Scientist: An arginine on a target loop meets several binder side chains at this site. The target is a type II toxin-antitoxin system HicA family toxin from Thermus, and the binder is an 82-residue minibinder.

Target sequence: MPPKYRELRRWLRQAGFELQPGRGKGDHEVWKHPDGRLVILDPGKDPPPLGTFKKMLRDAGLPEEPFRERGRARKQRG

Starting binder: GLAAERRGLAALRRRILRRIRRDPTLADVDRGRGEVHRFMKAVQALGPDEDSPDYTRLHGEATDFLMELERIYDAVRAAEAQ

Predicted starting complex, target first:
Amino acid sequence: MPPKYRELRRWLRQAGFELQPGRGKGDHEVWKHPDGRLVILDPGKDPPPLGTFKKMLRDAGLPEEPFRERGRARKQRG
Amino acid sequence: GLAAERRGLAALRRRILRRIRRDPTLADVDRGRGEVHRFMKAVQALGPDEDSPDYTRLHGEATDFLMELERIYDAVRAAEAQ
């Protein structure tokens, strides 16, 4: 199960991405890595749908496996 | 589902890129980003099945275009700094 956007943002920061202030509108966010990678967060449903989440991971160059464990932990609390 | 919305996004992309090519300014790129954002908020307000492959495709196309616009923004900014 995908994580909530709050958790996804934390994971992007841990991976070295930085939120670009002033580059987004509303809840639209631009995240950039020093190596040139770029990720757009344009939230709808929270947590994001699986397909949307997978695309964001691809854009970020991040594997799915660590994020699947976070989703399971969140489910246990509900 | 969402075929009309995907066609609408493609038409929006063409209009934005045509406008930017005529006079590439940071303000025009920012206006285009706002138009894409508003388009996607309007789609989301319709209450689509966001788990569907059709929604994934549409949202991905929109975020791909937003990524393209960010790269254009950076290029215009770099050209203005020269």

Colleague: All the structures and binding changes we discuss are computed, with no measurement to confirm them.

Scientist: The first step changes binder glutamate 70 to serine and arginine 77 to tyrosine, both in helix 3.

Colleague: Glu70 forms a salt bridge with target Arg23 and rests on Val30 and Leu38; Arg77 lies near target Lys32. Predicted affinity is far lower, and no reliable pose emerges. Losing the bridge may contribute, but the edits aren't separated.

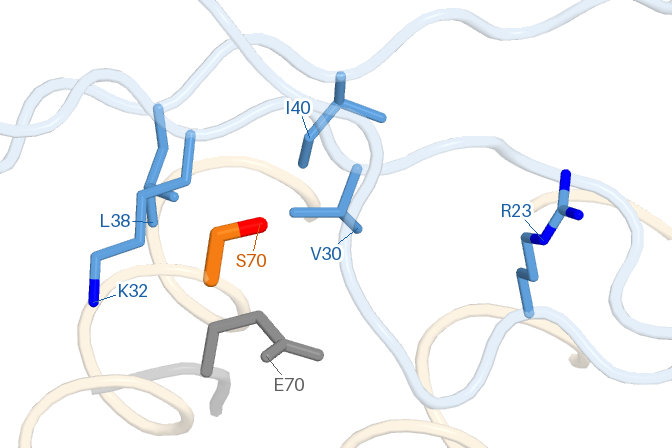
Glutamate 70 to serine, with the old side chain gray, the new orange, and target residues including Arg23 and Val30 blue. The close-ups each come from a single predicted structure, whose polar contacts are dashed; the text goes by what most predictions agree on, which may be fewer bonds.

Scientist: What about alanine 11 to glutamate, alanine 62 to arginine, methionine 67 to isoleucine and arginine 71 to glutamine?

Colleague: Neither alanine has a lasting target contact. In helix 3, Met67 touches target Leu38, Ile40 and Asp59, and Arg71 touches Leu38. The combination is expected to help and becomes the parent sequence, the base for further edits. Arg62 pairs with target Asp42, a plausible contributor. Ile67 keeps methionine's contacts, Gln71 only grazes Leu38, and Glu11 in helix 1 stays unengaged.

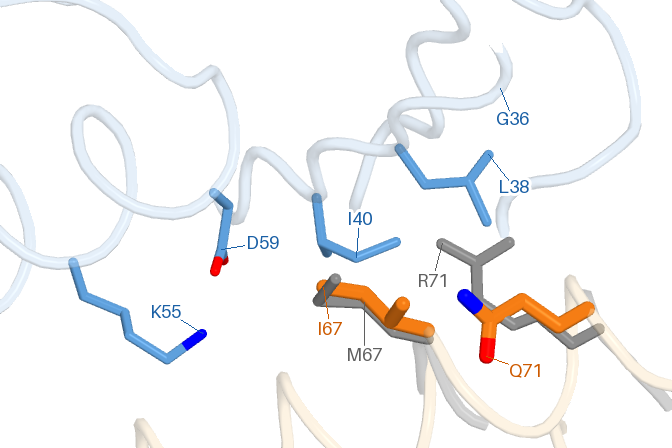
Methionine 67 to isoleucine and arginine 71 to glutamine, near target Leu38, Ile40 and Asp59.

Scientist: And histidine 59 to tyrosine, in helix 3?

Colleague: His59 hydrogen-bonds to target Asp42. The calculation favors this edit, so it is kept. Tyrosine preserves the bond and lies against target Asp42, Thr52 and Lys55. Its larger ring probably fills more space while still offering a polar group.

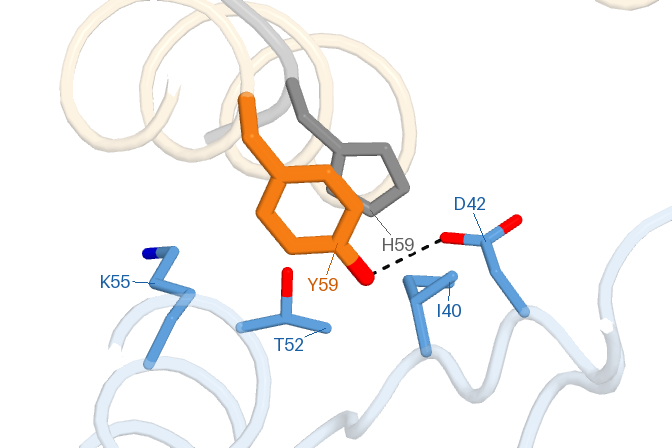
Histidine 59 to tyrosine, beside target Asp42, Thr52 and Lys55.

Scientist: Nearby, what does tyrosine 55 to phenylalanine do?

Colleague: Tyr55 only brushes target Thr52. Removing its hydroxyl is expected to hurt greatly. Phenylalanine makes the same faint contact, and binder Leu66 leaves target His28, which hardly explains so large an effect.

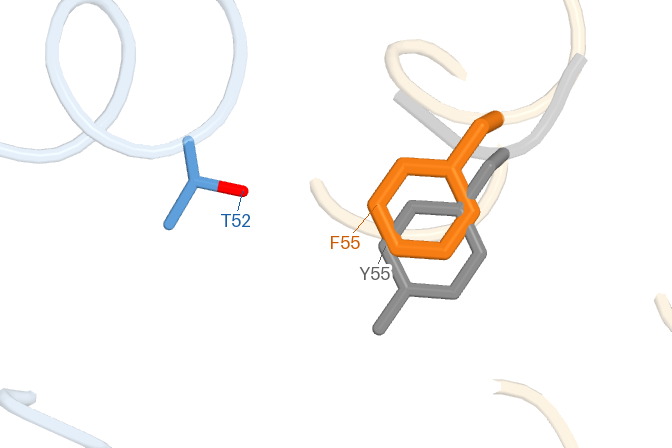
Tyrosine 55 to phenylalanine, near target Thr52.

Scientist: In helix 2, take arginine 33 to histidine and histidine 37 to glutamine.

Colleague: Arg33 touches target His28 and sits near Arg23; His37 rests on target Gly26. Predicted affinity is lower. His33 makes only glancing contacts, while Gln37 meets His28. The binder shifts and its Arg62 loses the bridge to target Asp42, so the cost may be spread across the interface.

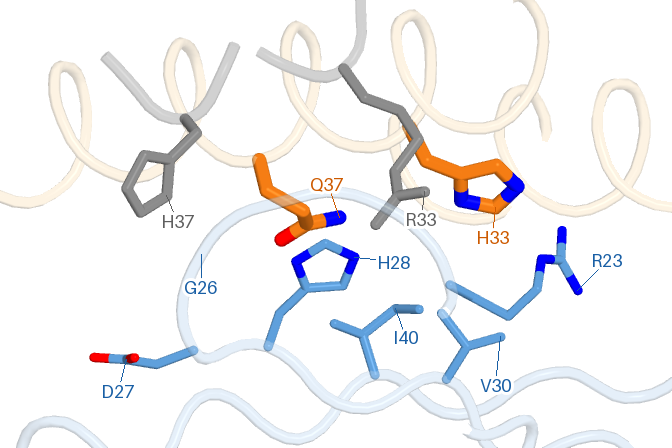
Arginine 33 to histidine and histidine 37 to glutamine, near target Arg23, Gly26 and His28.

Scientist: How does glycine 60 to serine fare?

Colleague: Gly60, in helix 3, scarcely reaches target Lys55. Predicted affinity is essentially unchanged, and glycine stays. Serine settles against Lys55, but gains and losses elsewhere may cancel out.

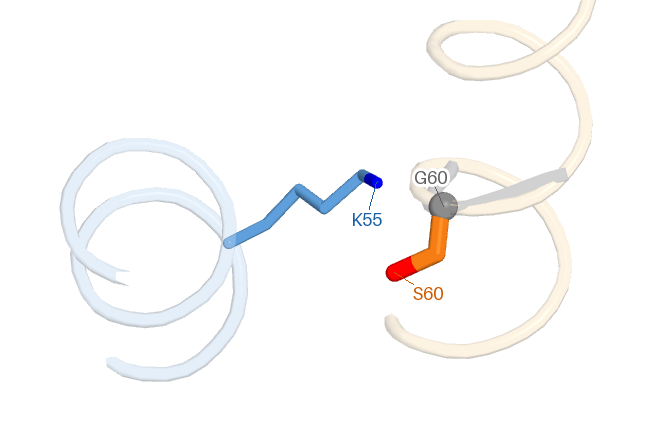
Glycine 60 to serine, beside target Lys55.

Scientist: Next are glutamate 50 to methionine and glutamate 70 to arginine.

Colleague: Glu50, in a binder loop, skims target Lys45 and Pro49; Glu70 pairs with target Arg23 and touches Val30. The calculation strongly disfavors this step and yields no trustworthy pose. Repulsion between the new arginine and Arg23 is one possible cause.

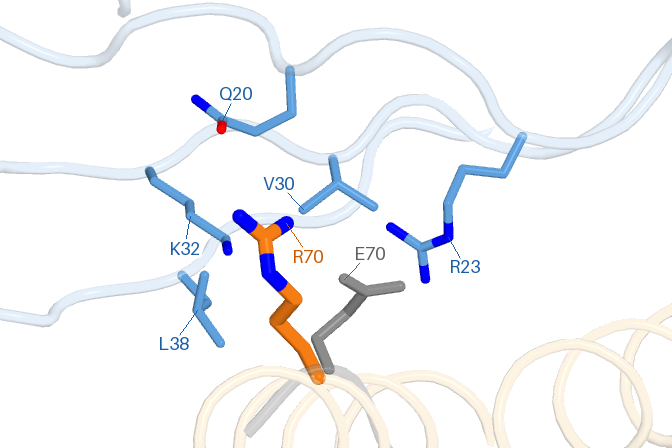
Glutamate 70 to arginine, overlaid on the earlier pose near target Arg23, Val30 and Lys32.

Scientist: What of histidine 37 to serine with threonine 56 to glutamine?

Colleague: His37 touches target Gly26, and Thr56, in helix 3, touches target Gly51. Predicted affinity is higher, and both edits enter the parent sequence. Ser37 contacts target Lys25 and hydrogen-bonds to Asp27. Gln56 retains Gly51 and bonds to the backbone and side chain of target Thr52, probably through its longer reach. Either edit could supply the gain.

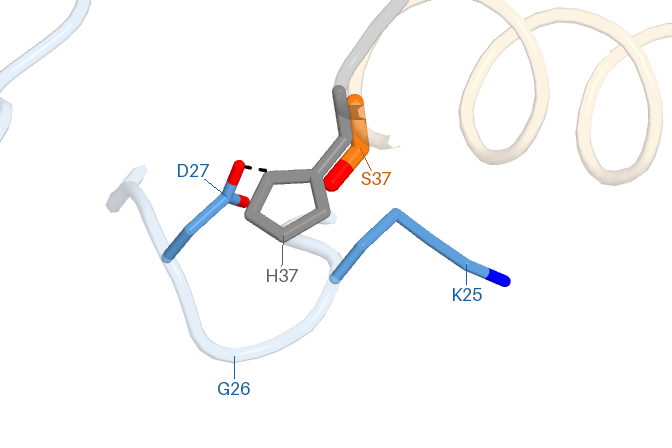
Histidine 37 to serine, beside target Lys25, Gly26 and Asp27.

Scientist: Then arginine 62 to glutamate and glutamate 70 to methionine?

Colleague: These residues form salt bridges with target Asp42 and Arg23, respectively. Together the edits are expected to hurt. Glu62 puts a negative charge beside Asp42, and Met70 retains only target Val30. Giving up two complementary charge pairs is the likely cost.

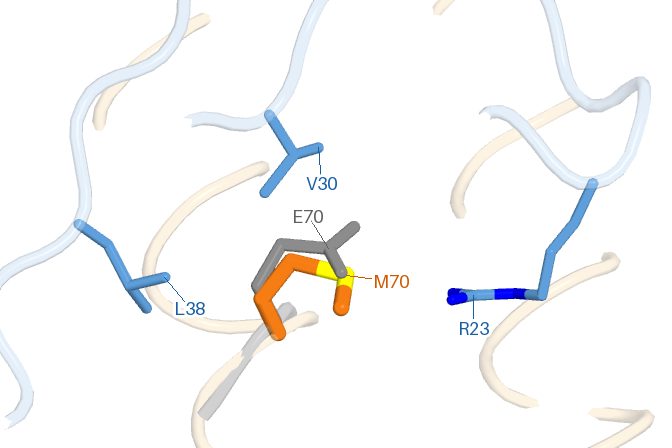
Glutamate 70 to methionine, near target Arg23, Val30 and Leu38.

Scientist: Consider glutamine 56 to threonine and glutamate 70 to aspartate.

Colleague: Gln56 bonds to target Thr52, while Glu70 pairs with target Arg23 and lies across Val30 and Leu38. Predicted affinity is much lower. Thr56 loses the Thr52 bonds; Asp70 bridges target Arg23 and Lys32 but leaves Val30. Both side chains are shorter, suggesting that reach matters even when charge is preserved.

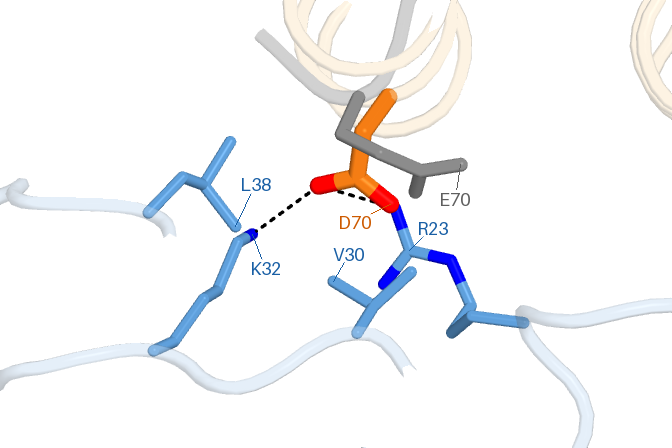
Glutamate 70 to aspartate, near target Arg23, Val30, Lys32 and Leu38.

Scientist: Another step combines glutamine 56 to asparagine, tyrosine 59 to threonine, aspartate 64 to serine and aspartate 74 to tryptophan.

Colleague: Along helix 3, Gln56 bonds to target Thr52 and Tyr59 to target Asp42. Asp64 pairs with target Lys55, and Asp74 with target Arg23 and Lys32. The set is heavily disfavored by the calculation. Asn56 and Thr59 hardly reach the target, Ser64 hydrogen-bonds to Lys55, and Trp74 leans on Lys32. The lost bonds and salt bridges probably add up.

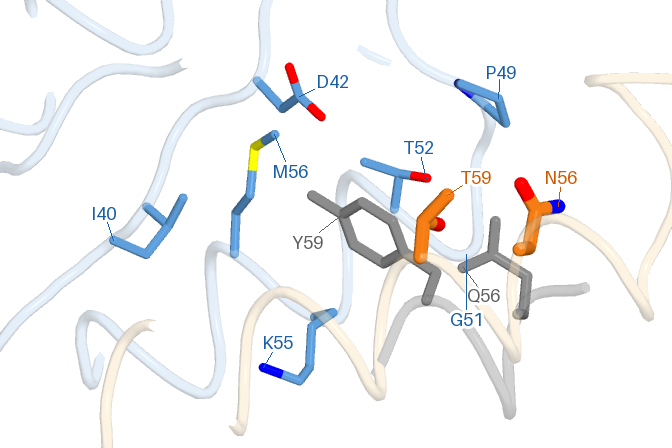
Tyrosine 59 to threonine and glutamine 56 to asparagine, near target Asp42, Gly51 and Thr52.

Scientist: What about arginine 33 to tyrosine alone?

Colleague: Arg33 now bonds to the backbone of target Arg23 and lies along Arg23 and Lys25. Predicted affinity drops. Tyrosine touches target His28 instead. Arginine's flexible reach to that backbone may outweigh the nearby positive charge.

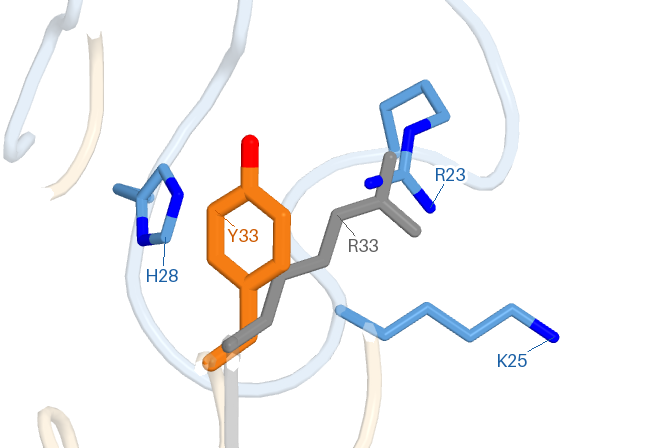
Arginine 33 to tyrosine, beside target Arg23, Lys25 and His28.

Scientist: And aspartate 74 to glutamate?

Colleague: Asp74 bridges target Arg23 and Lys32. Lengthening it is expected to hurt. Glu74 loses both bridges and merely grazes Lys32, so the extra methylene probably misplaces the charge.

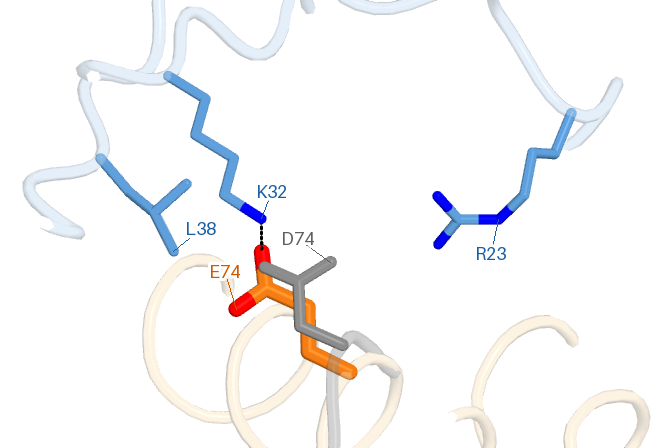
Aspartate 74 to glutamate, near target Arg23, Lys32 and Leu38.

Scientist: How about arginine 33 to glutamine with glutamate 50 to alanine?

Colleague: Arg33 holds the backbone of target Arg23, and Glu50 rests against target Lys45. The calculation disfavors the pair. Gln33 still bonds to Arg23, though not to its backbone, and Ala50 only brushes target Pro49. Binder Ser37 also loses its contacts, and any of these changes could matter.

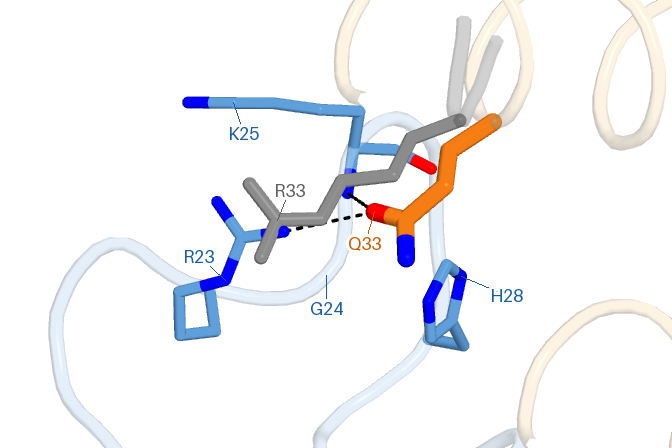
Arginine 33 to glutamine, near target Arg23, Lys25 and His28.

Scientist: In the binder's loop, what does aspartate 51 to glutamate do?

Colleague: Asp51 has only faint contact with target Pro49 and Leu50. Predicted affinity stays about level, so the parent sequence stands. Glu51 meets Pro49 and bonds to the Leu50 backbone, perhaps gaining too little to offset the cost of ordering a flexible side chain.

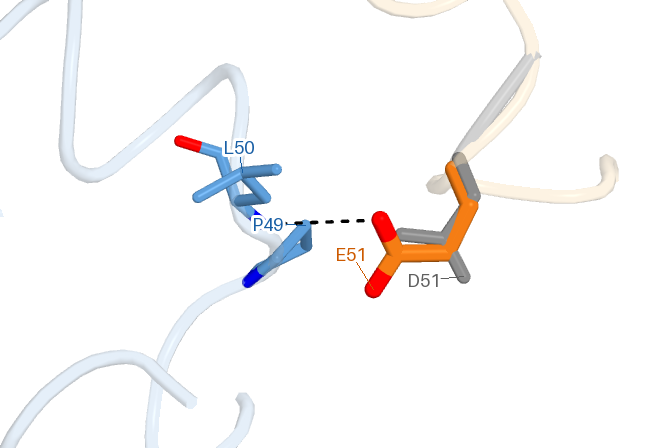
Aspartate 51 to glutamate, beside target Pro49 and Leu50.

Scientist: Now serine 37 to lysine, glutamine 56 to histidine, arginine 62 to valine and isoleucine 67 to lysine.

Colleague: The first three engage target Asp27, Thr52 and Asp42, respectively; Ile67 covers target Leu38, Ile40 and Asp59. These edits are expected to hurt severely. Lys37 bridges to Asp42 and Lys67 to Asp59, but His56 loses Thr52 and Val62 has no stable partner. Lys67 also brings charge beside hydrophobic residues and target Lys55. Those costs may outweigh the new bridges.

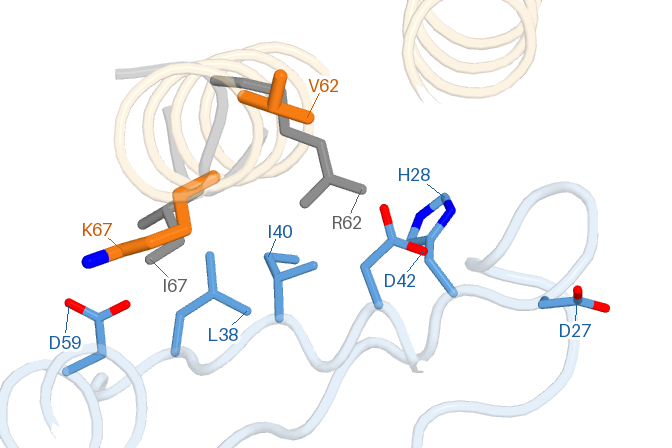
Isoleucine 67 to lysine and arginine 62 to valine, near target Leu38, Ile40, Asp42 and Asp59.

Scientist: What if aspartate 51 to glutamate comes with leucine 66 to tryptophan?

Colleague: Asp51 skims target Pro49 and Leu50; Leu66, in helix 3, sits on target His28 and Ile40. Predicted affinity falls sharply. Glu51 pairs with target Lys45, and Trp66 adds contact with target Lys25 and a bond to His28, but binder Ser37 and Lys41 lose target Asp27. Since Glu51 alone is about neutral, tryptophan's bulk probably disturbs helix 2's fit.

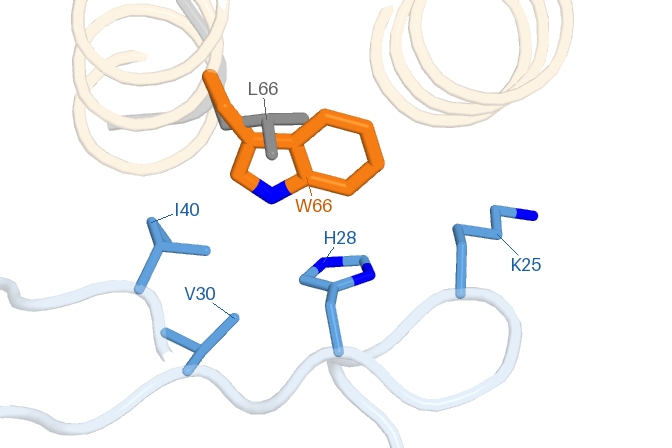
Leucine 66 to tryptophan, beside target Lys25, His28 and Ile40.

Scientist: And glutamate 50 to lysine, arginine 62 to tyrosine, aspartate 64 to asparagine and isoleucine 67 to valine?

Colleague: Glu50 touches target Lys45, Arg62 and Asp64 bridge to target Asp42 and Lys55, and Ile67 spans target Leu38, Ile40 and Asp59. This step is disfavored by the calculation. Lys50 leaves Lys45, Tyr62 and Asn64 replace salt bridges with hydrogen bonds, and Val67 loses Asp59. Poorer charge matching is a plausible reason.

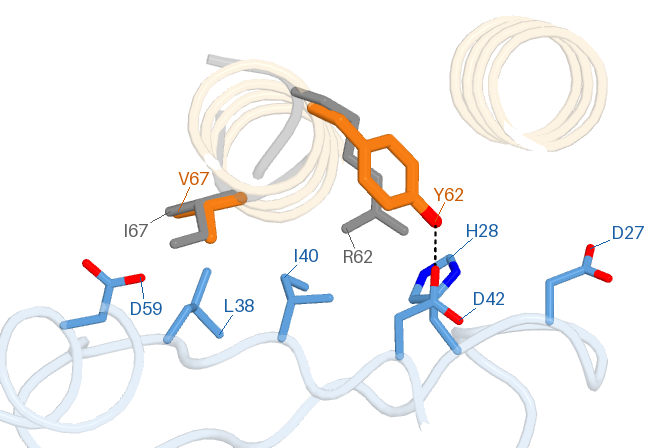
Isoleucine 67 to valine and arginine 62 to tyrosine, near target Leu38, Ile40, Asp42 and Asp59.

Scientist: Which design comes out best overall?

Colleague: The parent sequence carrying Glu11, Ser37, Gln56, Tyr59, Arg62, Ile67 and Gln71. Its predicted affinity is far higher than the starting binder's, and its interface is modelled with confidence.

Final binder: GLAAERRGLAELRRRILRRIRRDPTLADVDRGRGEVSRFMKAVQALGPDEDSPDYQRLYGERTDFLIELEQIYDAVRAAEAQ

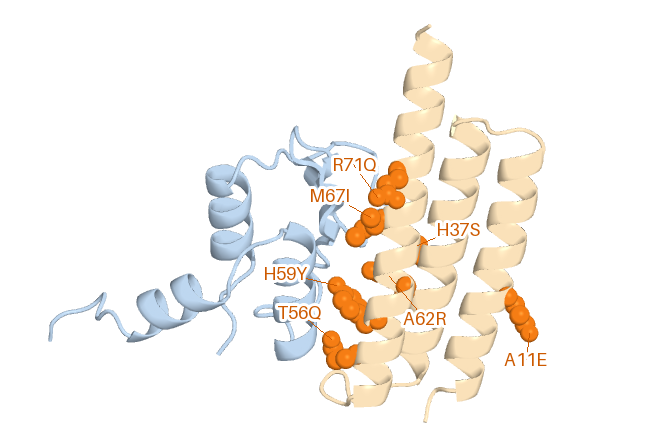
The final complex, with the target pale blue, the binder pale orange, and side chains that differ from the start as orange spheres.

Scientist: So what does this target want from a binder?

Colleague: The predictions favor matched charges around a compact hydrophobic center. On binder helix 3, Leu66 and Ile67 cover target His28, Leu38 and Ile40. Around them, Glu70 pairs with target Arg23, Asp74 with target Arg23 and Lys32, Asp64 with target Lys55, and Arg62 with target Asp42. A polar aromatic at binder position 59 and a long amide at 56 reach target Thr52. On helix 2, flexible Arg33 and small, polar Ser37 hold the target loop from Arg23 to Asp27.

Single edits support binder Arg33, Tyr55, Tyr59 and Asp74; the other preferences are inferred from combinations. The calculation disfavors designs that remove those charge pairs, shorten positions 56 and 70, lengthen Asp74, strip the Tyr55 hydroxyl, or put bulk at 66 or charge at 67.